Nanobody edits against a Stylonychia lemnae dynein light chain

The target is a dynein light chain from the ciliate Stylonychia lemnae, and the sequence used here may cover just one domain of the protein. The binding site is a mostly helical surface with an adjoining loop, and it mixes aromatic and aliphatic side chains with charged ones.

Target sequence: MVDQPSLYKQKRQFSYYSKNVEQTAKNVISIYKKDNGDQEYEPLKAQDWTKKLATDITREIQNKKCLDETKFKLKVDVMILDKDSVGFHMSSSCLWDNEADGNISIQEDFESYYIIVSIFGFFRH

The binder is a nanobody of 113 residues, and its starting sequence is: QVQLVESGGGLVQPGRSLRLSCAASGYTFSILRRAWYRQAPGKQRELVASINYFDNRKYADSVKGRFTISRDNGKNTVYLQMNSLKPEDTAVYYCNVPVLGYWGQGTQVTVSS

The predicted pose of the binder on its target:
Amino acid sequence: MVDQPSLYKQKRQFSYYSKNVEQTAKNVISIYKKDNGDQEYEPLKAQDWTKKLATDITREIQNKKCLDETKFKLKVDVMILDKDSVGFHMSSSCLWDNEADGNISIQEDFESYYIIVSIFGFFRH
Amino acid sequence: QVQLVESGGGLVQPGRSLRLSCAASGYTFSILRRAWYRQAPGKQRELVASINYFDNRKYADSVKGRFTISRDNGKNTVYLQMNSLKPEDTAVYYCNVPVLGYWGQGTQVTVSS
Repeated sequence: MVDQPSLYKQKRQFSYYSKNVEQTAKNVISIYKKDNGDQEYEPLKAQDWTKKLATDITREIQNKKCLDETKFKLKVDVMILDKDSVGFHMSSSCLWDNEADGNISIQEDFESYYIIVSIFGFFRH
Repeated sequence: QVQLVESGGGLVQPGRSLRLSCAASGYTFSILRRAWYRQAPGKQRELVASINYFDNRKYADSVKGRFTISRDNGKNTVYLQMNSLKPEDTAVYYCNVPVLGYWGQGTQVTVSS
């Protein structure tokens, strides 16, 4: 039988908060899909758009108090991928605290492109 | 909490120009579509102009060629340049974020001799 971590241990792990963080990010992406989901992929605008979407997701996670900022650092990466382009592969390797740190990956389909959001949480030791 | 504040309204003679501003303060999403609506007394609120993040602009037929919507991405502000104003442009002008349903309090524009 695997031991259940105490509440103290759980609150020191990104995974304890990750469902709330994920849902908050999904809600932001949903608003943008409702607003502009049928917009054609535009390479020059995509660069600025991804920067701003990452900022909006980060701010919403903060505003909803999804996790304790005094205990975690957060990194949000946003990619936009044209459906008409060749394939794409991305991998991450992390030298970190395997129990405390973690990540979430979200993919949302738009009419002509995909959005991929990766969110990393790092516990502050 | 998001607040939208319109400014730049006033009383002007026909044929003159006004520039309305809509500043957003507080938490807001930075890349959503912004719009101007207007409401004359006894009439329904109507769309005047909208702009999305990709600079796609839409205008009511009654204002095409006279009004221009623009945005300043750095100031979180949207503008409505209103040229060749006519008495039928008299209304309270509201800005909003349509997908979120946020509305400003409005600014009065009156065009009369």

Residues are numbered sequentially along each chain, not by an antibody scheme. All structures and changes in binding described here come from computation, not from experiment. Each mutant is compared with the parent sequence, meaning the best design up to that point.

The first mutant combines Y53R and F54Y in CDR2. The binder's Tyr53 hydrogen-bonds to the target's Asp48 and rests against Trp49 and Lys52, while its Phe54 lies against the target's Asn36, Gln39, Lys45 and Trp49. Predicted affinity decreases sharply, and no reliable pose emerges. Arginine would trade a ring for a positive charge near the target's lysines, which may be unfavorable, but the two edits cannot be judged separately here.

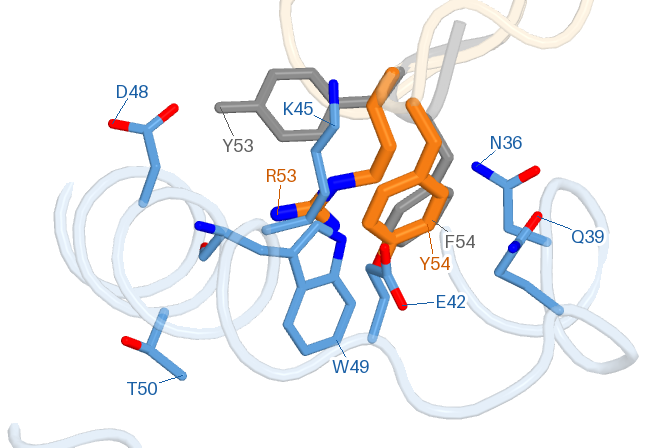
Y53R and F54Y overlaid on the parent's pose near the target's Lys45, Asp48 and Trp49, with old side chains in gray, new ones in orange and target residues in blue. These views use one predicted model apiece and draw its polar contacts as dashes; the text follows the consensus of the predictions, so the two can differ.

S30N changes a CDR1 serine that hydrogen-bonds to the target's Asp56 through both backbone and side chain. The result is a large decrease in predicted affinity, with the binder's placement left uncertain. Asparagine can also donate hydrogen bonds, but it is longer and may not fit the close spacing that serine allows.

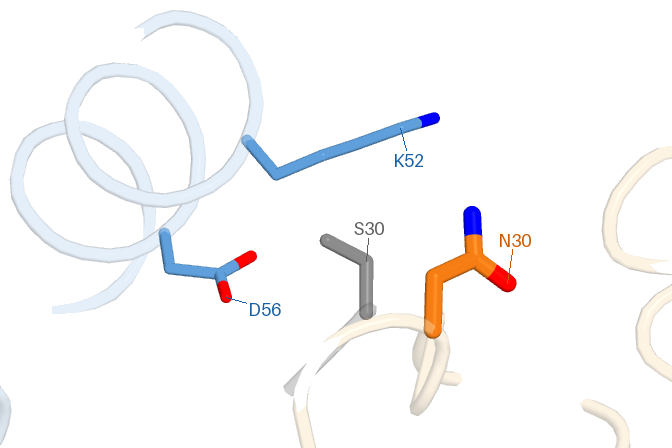
S30N with the target's Lys52 and Asp56.

Y27N and F54Q replace two rings with amides. Tyr27, in CDR1, leans on the target's Arg59 and Asn63, and Phe54 sits by the target's Lys45 and Trp49. Predicted affinity decreases steeply, and the model finds no convincing complex. Lost aromatic packing is a plausible cause, though either edit could be responsible.

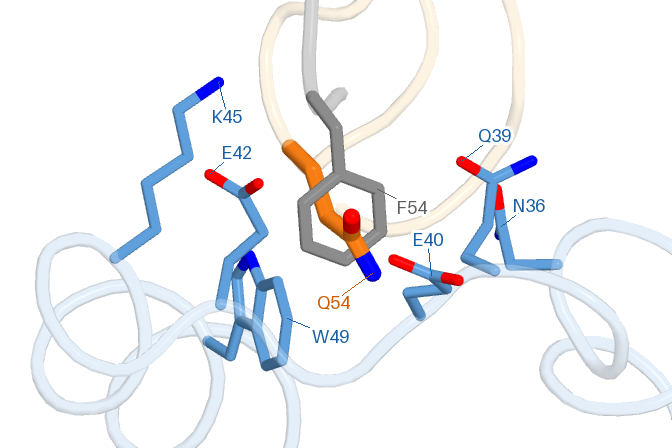
F54Q among the target's Asn36, Gln39, Lys45 and Trp49.

Y53F removes only the hydroxyl of Tyr53, the residue that hydrogen-bonds to the target's Asp48 and touches Trp49 and Lys52. Predicted affinity increases, and this mutant becomes the parent sequence. Phe53 packs against all of those residues, now without the hydrogen bond. Nearby, the binder's Ile31 gains contact with the target's Leu53, while the binder's Phe29 loses contact with the target's Ile31. The ring seems to be what this spot needs, and the hydroxyl may not have repaid the cost of shedding its water.

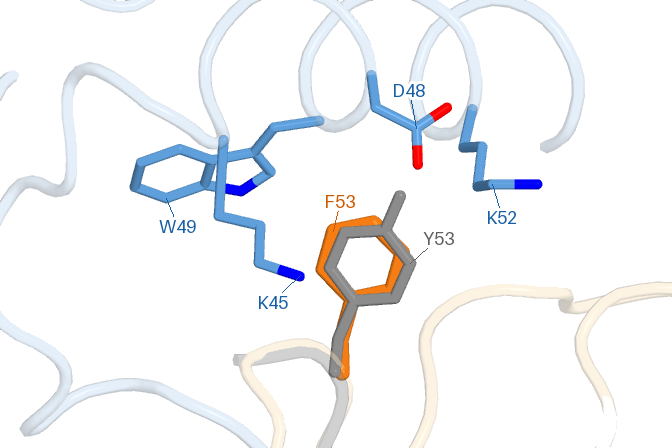
Y53F beside the target's Lys45, Asp48, Trp49 and Lys52.

Y27V puts a small branched side chain in place of Tyr27, which has no consistent target contact in the current parent sequence. There is a large decrease in predicted affinity, and no dependable pose. Direct contacts do not explain this, though the tyrosine might help to hold CDR1 in shape.

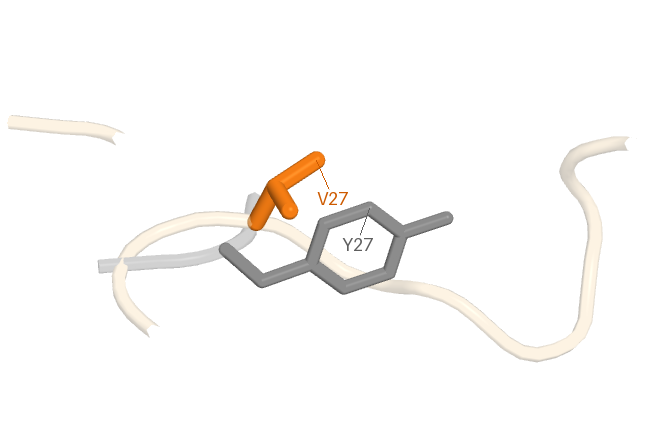
Y27V overlaid on the parent's pose, with no target residue close enough to draw.

The next mutant pairs F29Y with R33Y, both in CDR1. Phe29 makes no stable target contact in this parent, whereas Arg33 forms a salt bridge and hydrogen bonds with the target's Asp35. Predicted affinity decreases greatly, and the binder cannot be placed with confidence. Tyrosine at 33 gives up the charge pairing and may crowd the aspartate, but its effect is not separated from that of F29Y.

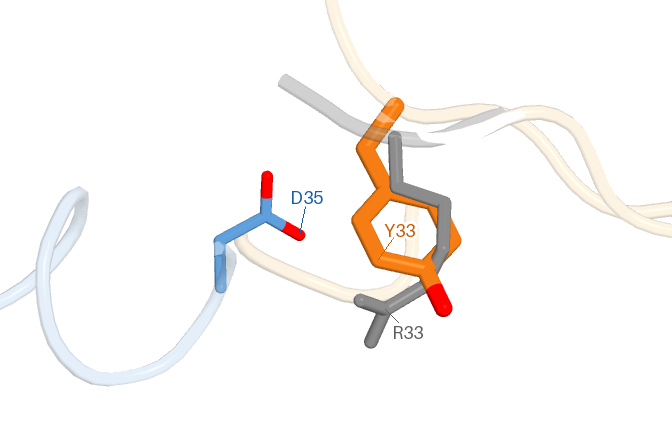
R33Y overlaid on the parent's pose next to the target's Asp35.

F54Y now appears alone, adding a hydroxyl to the ring that lies against the target's Gln39, Glu42, Lys45 and Trp49. Predicted affinity decreases. Tyr54 keeps these neighbors and adds a backbone hydrogen bond to Lys45, so the contacts offer no clear explanation. One possibility is that the hydroxyl is partly buried without a good partner.

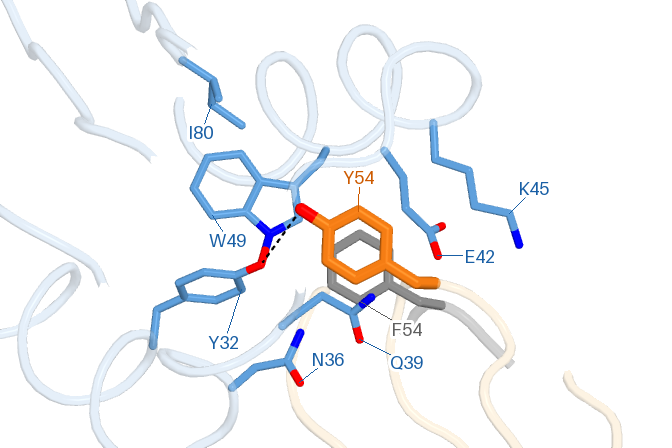
F54Y surrounded by target residues including Gln39, Glu42, Lys45 and Trp49.

S30N returns, this time on the parent sequence carrying Phe53, where Ser30 still hydrogen-bonds to the target's Asp56. Predicted affinity again decreases sharply, and the pose is unresolved. Seeing this in two backgrounds supports the idea that the longer amide fits poorly beside the aspartate.

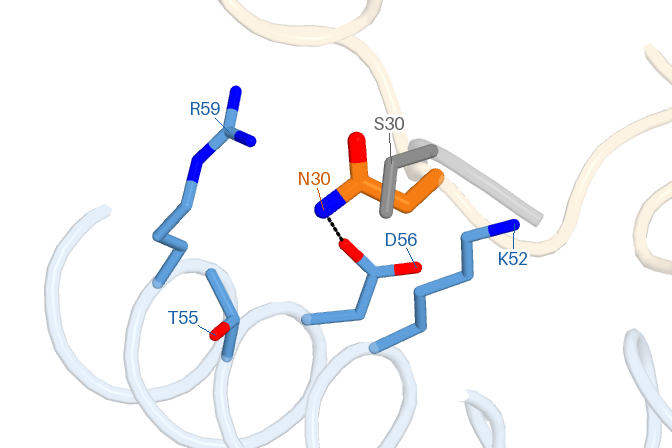
S30N near the target's Lys52, Thr55, Asp56 and Arg59.

I31A in CDR1 comes together with G101D in CDR3. The binder's Ile31 presses against the target's Tyr32, Lys52 and Leu53, and Gly101 has no regular contact with the target. Predicted affinity increases, and both edits are carried forward. Ala31 still touches Tyr32 and Lys52 and gains a backbone hydrogen bond to Tyr32, while the binder's Phe29 regains the target's Ile31. Asp101 forms no lasting contact. The smaller side chain may let CDR1 settle closer, although the gain belongs to the pair.

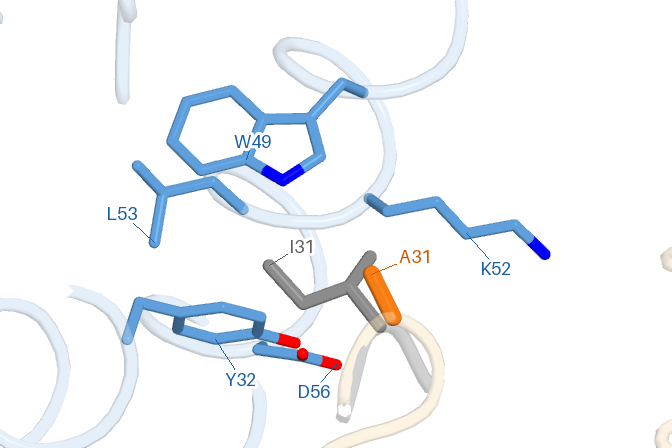
I31A with the target's Tyr32, Trp49, Lys52, Leu53 and Asp56.

Another double mutant carries F29Y and F54L. Phe29 now rests on the target's Val28 and Ile31, and Phe54 on the target's Gln39, Glu42, Lys45 and Trp49, with a backbone hydrogen bond to Lys45. Here predicted affinity decreases. Tyr29 adds contact with the target's Tyr32 and a hydrogen bond to Glu60, but Leu54 no longer reaches Trp49. Losing the ring against the tryptophan may outweigh the new contacts, though a cost from F29Y cannot be excluded.

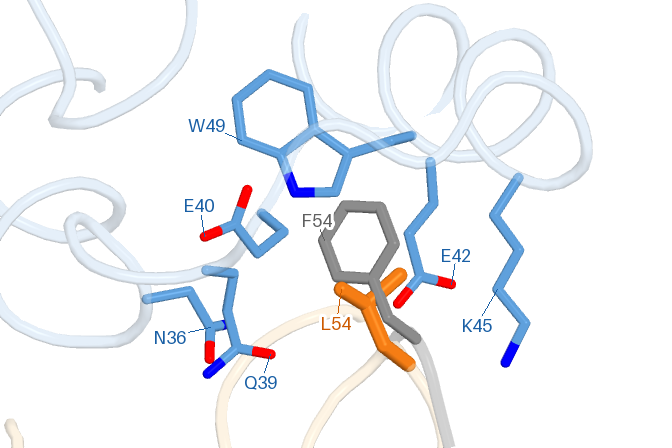
F54L near the target's Gln39, Glu42, Lys45 and Trp49.

L32H alters the CDR1 leucine that nestles among the target's Ile31, Tyr32 and Asp35. A large decrease in predicted affinity follows, with no trustworthy pose. Histidine is flat and polar, and it probably fills this largely hydrophobic spot less well than leucine does.

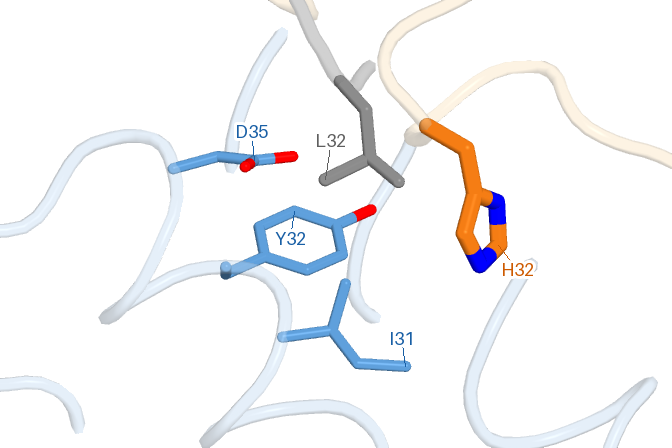
L32H against the target's Ile31, Tyr32 and Asp35.

T28I changes a CDR1 threonine that only grazes the target's Asp56, Glu60 and Asn63. Predicted affinity is essentially unchanged, and the edit is not kept. Ile28 makes no steady contact of its own. The binder's Tyr27, Phe29 and Phe54 pick up the target's Arg59, Glu60 and Asn36, respectively, while its Ala31 loses the hydrogen bond to the target's Tyr32. Position 28 appears to be peripheral.

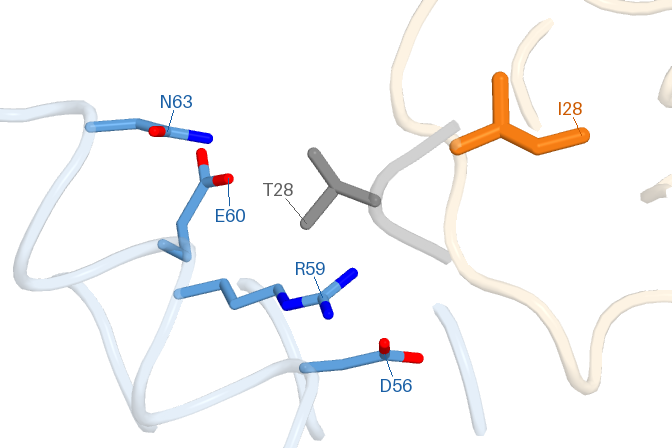
T28I near the target's Asp56, Arg59, Glu60 and Asn63.

L32F and R33L change adjacent residues. Leu32 sits against the target's Ile31, Tyr32 and Asp35, and Arg33 at this stage holds Asp35 only through a backbone hydrogen bond. Predicted affinity decreases markedly, and no credible pose is found. Phenylalanine may be too bulky for the leucine's place, and leucine at 33 offers the aspartate no polar group, but neither effect is isolated.

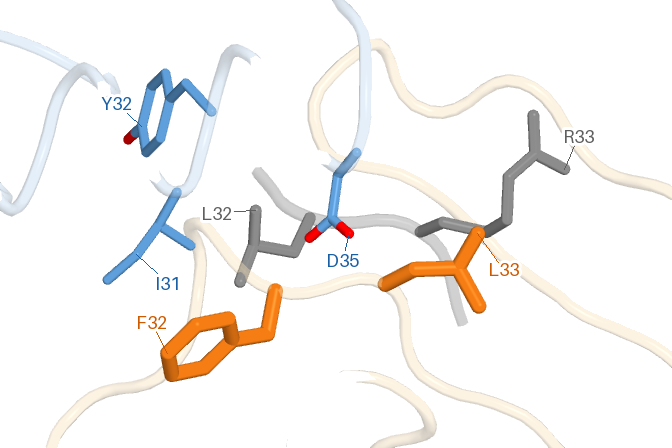
L32F and R33L with the target's Ile31, Tyr32 and Asp35.

R33N swaps the same arginine, with its backbone bond to the target's Asp35, for a short neutral amide. Predicted affinity stays about level, so the parent sequence is retained. Asn33 keeps that bond and adds packing and further hydrogen bonds with Asp35, while the binder's Phe54 loses its backbone bond to the target's Lys45. A positive charge therefore seems dispensable here, at least when a polar side chain replaces it.

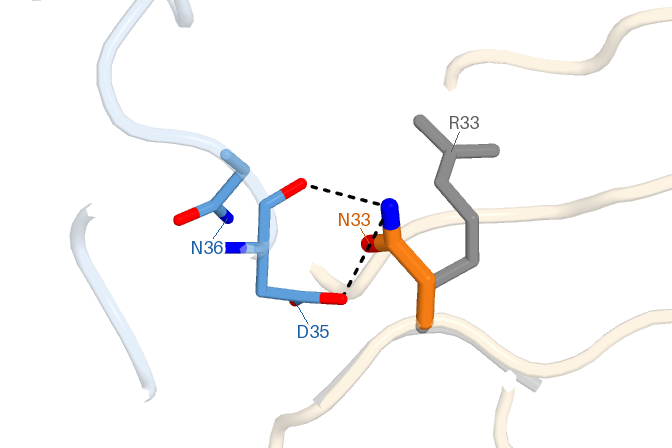
R33N beside the target's Asp35 and Asn36.

A31V enlarges the binder's Ala31, which touches the target's Tyr32 and Lys52 and has a backbone hydrogen bond to Tyr32. Predicted affinity decreases. The pose shifts, leaving Val31 against the target's Asp56 instead. The binder's Phe29 loses the target's Val28 and Ile31, and its Ser30 loses a backbone bond to Asp56, although its Tyr27, Arg33 and Phe53 gain some packing. A branched side chain seems to crowd this position, which also fits the earlier gain when isoleucine was replaced.

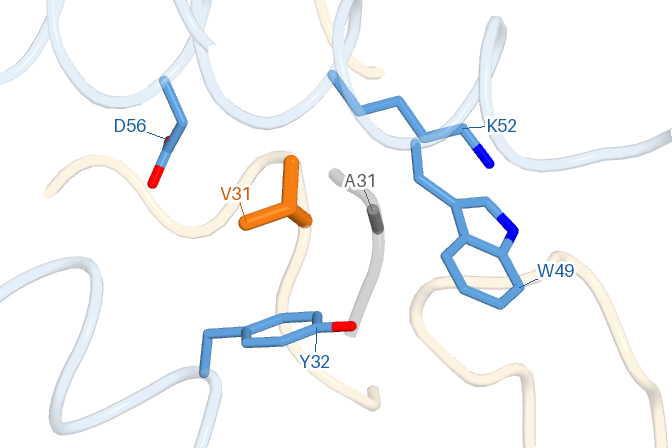
A31V with the target's Tyr32, Trp49, Lys52 and Asp56.

L100M changes the CDR3 leucine that lies on the target's Ile31. Predicted affinity holds roughly steady, and leucine stays. Met100 makes the same contact, suggesting that either hydrophobic side chain can cover this spot.

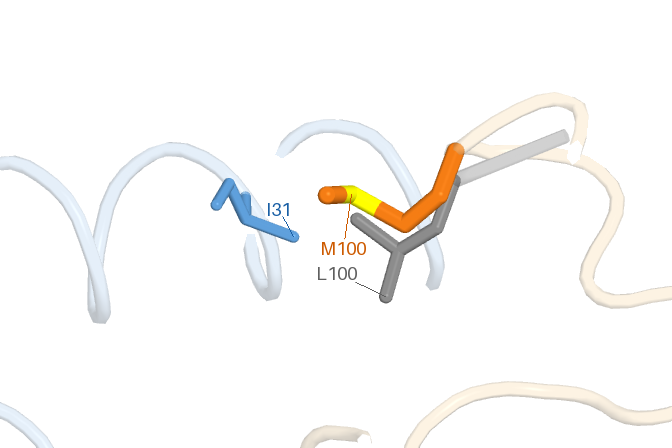
L100M next to the target's Ile31.

G26F puts a ring on a CDR1 glycine that has no persistent contact with the target. Predicted affinity increases, and the edit is kept. Phe26 makes no steady contact either, but the binder's Phe29 gains a backbone hydrogen bond to the target's Asp56 and packing on Glu60, and its Asn52 gains a hydrogen bond to the target's Asn36. The backbone bonds from the binder's Ser30 and Ala31 are lost. The effect is presumably indirect, perhaps because replacing a flexible glycine changes how the loop sits.

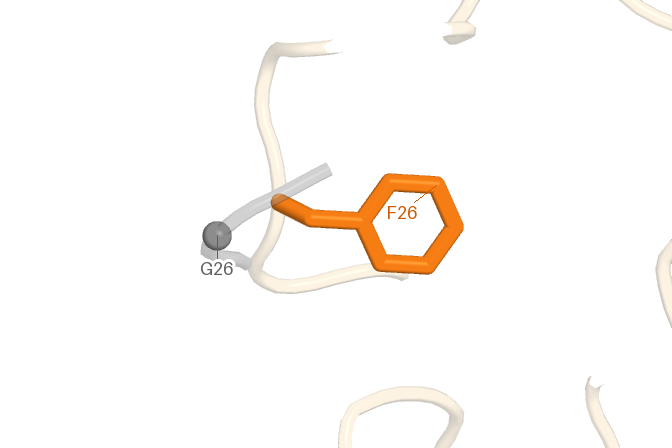
G26F, with no target residue near enough to be shown.

The best design overall carries G26F, I31A, Y53F and G101D. Its predicted affinity is far higher than that of the starting nanobody, and its interface is modelled with confidence.

Final sequence: QVQLVESGGGLVQPGRSLRLSCAASFYTFSALRRAWYRQAPGKQRELVASINFFDNRKYADSVKGRFTISRDNGKNTVYLQMNSLKPEDTAVYYCNVPVLDYWGQGTQVTVSS

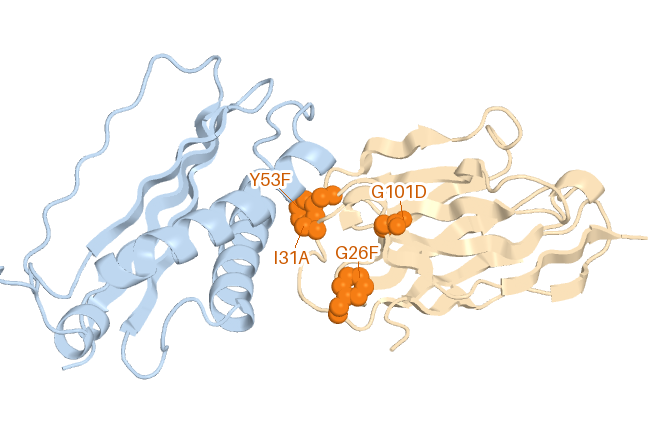
The final complex, with the target in pale blue, the binder in pale orange and side chains that differ from the start as orange spheres.

The predictions favor a binder that covers this target's hydrophobic patches with closely fitting nonpolar side chains. In CDR1, Phe29 spans the target's Val28, Ile31, Tyr32, Asp56 and Glu60, and Leu32 fits against the target's Ile31, Tyr32 and Asp35. In CDR2, phenylalanine is preferred to tyrosine at both 53 and 54, beside the target's Trp49. In CDR3, Val99 rests on the target's Lys34 and Asp35, and position 100 accepts leucine or methionine. Polar contacts complete the interface: arginine or asparagine at binder position 33 meets the target's Asp35, while the binder's Asn52 bonds to the target's Asn36 and Gln39, and its Asp55 pairs with the target's Lys45.

The predictions also favor small residues at binder positions 30 and 31, namely serine and alanine, and aromatic ones at 26 and 27, even without steady target contact. The substitutions to avoid are valine at 27 or 31, asparagine at 30, histidine at 32 and tyrosine at 54. Extra hydrogen bonds alone are a poor guide on this surface, since several mutants gain them with no increase in predicted affinity.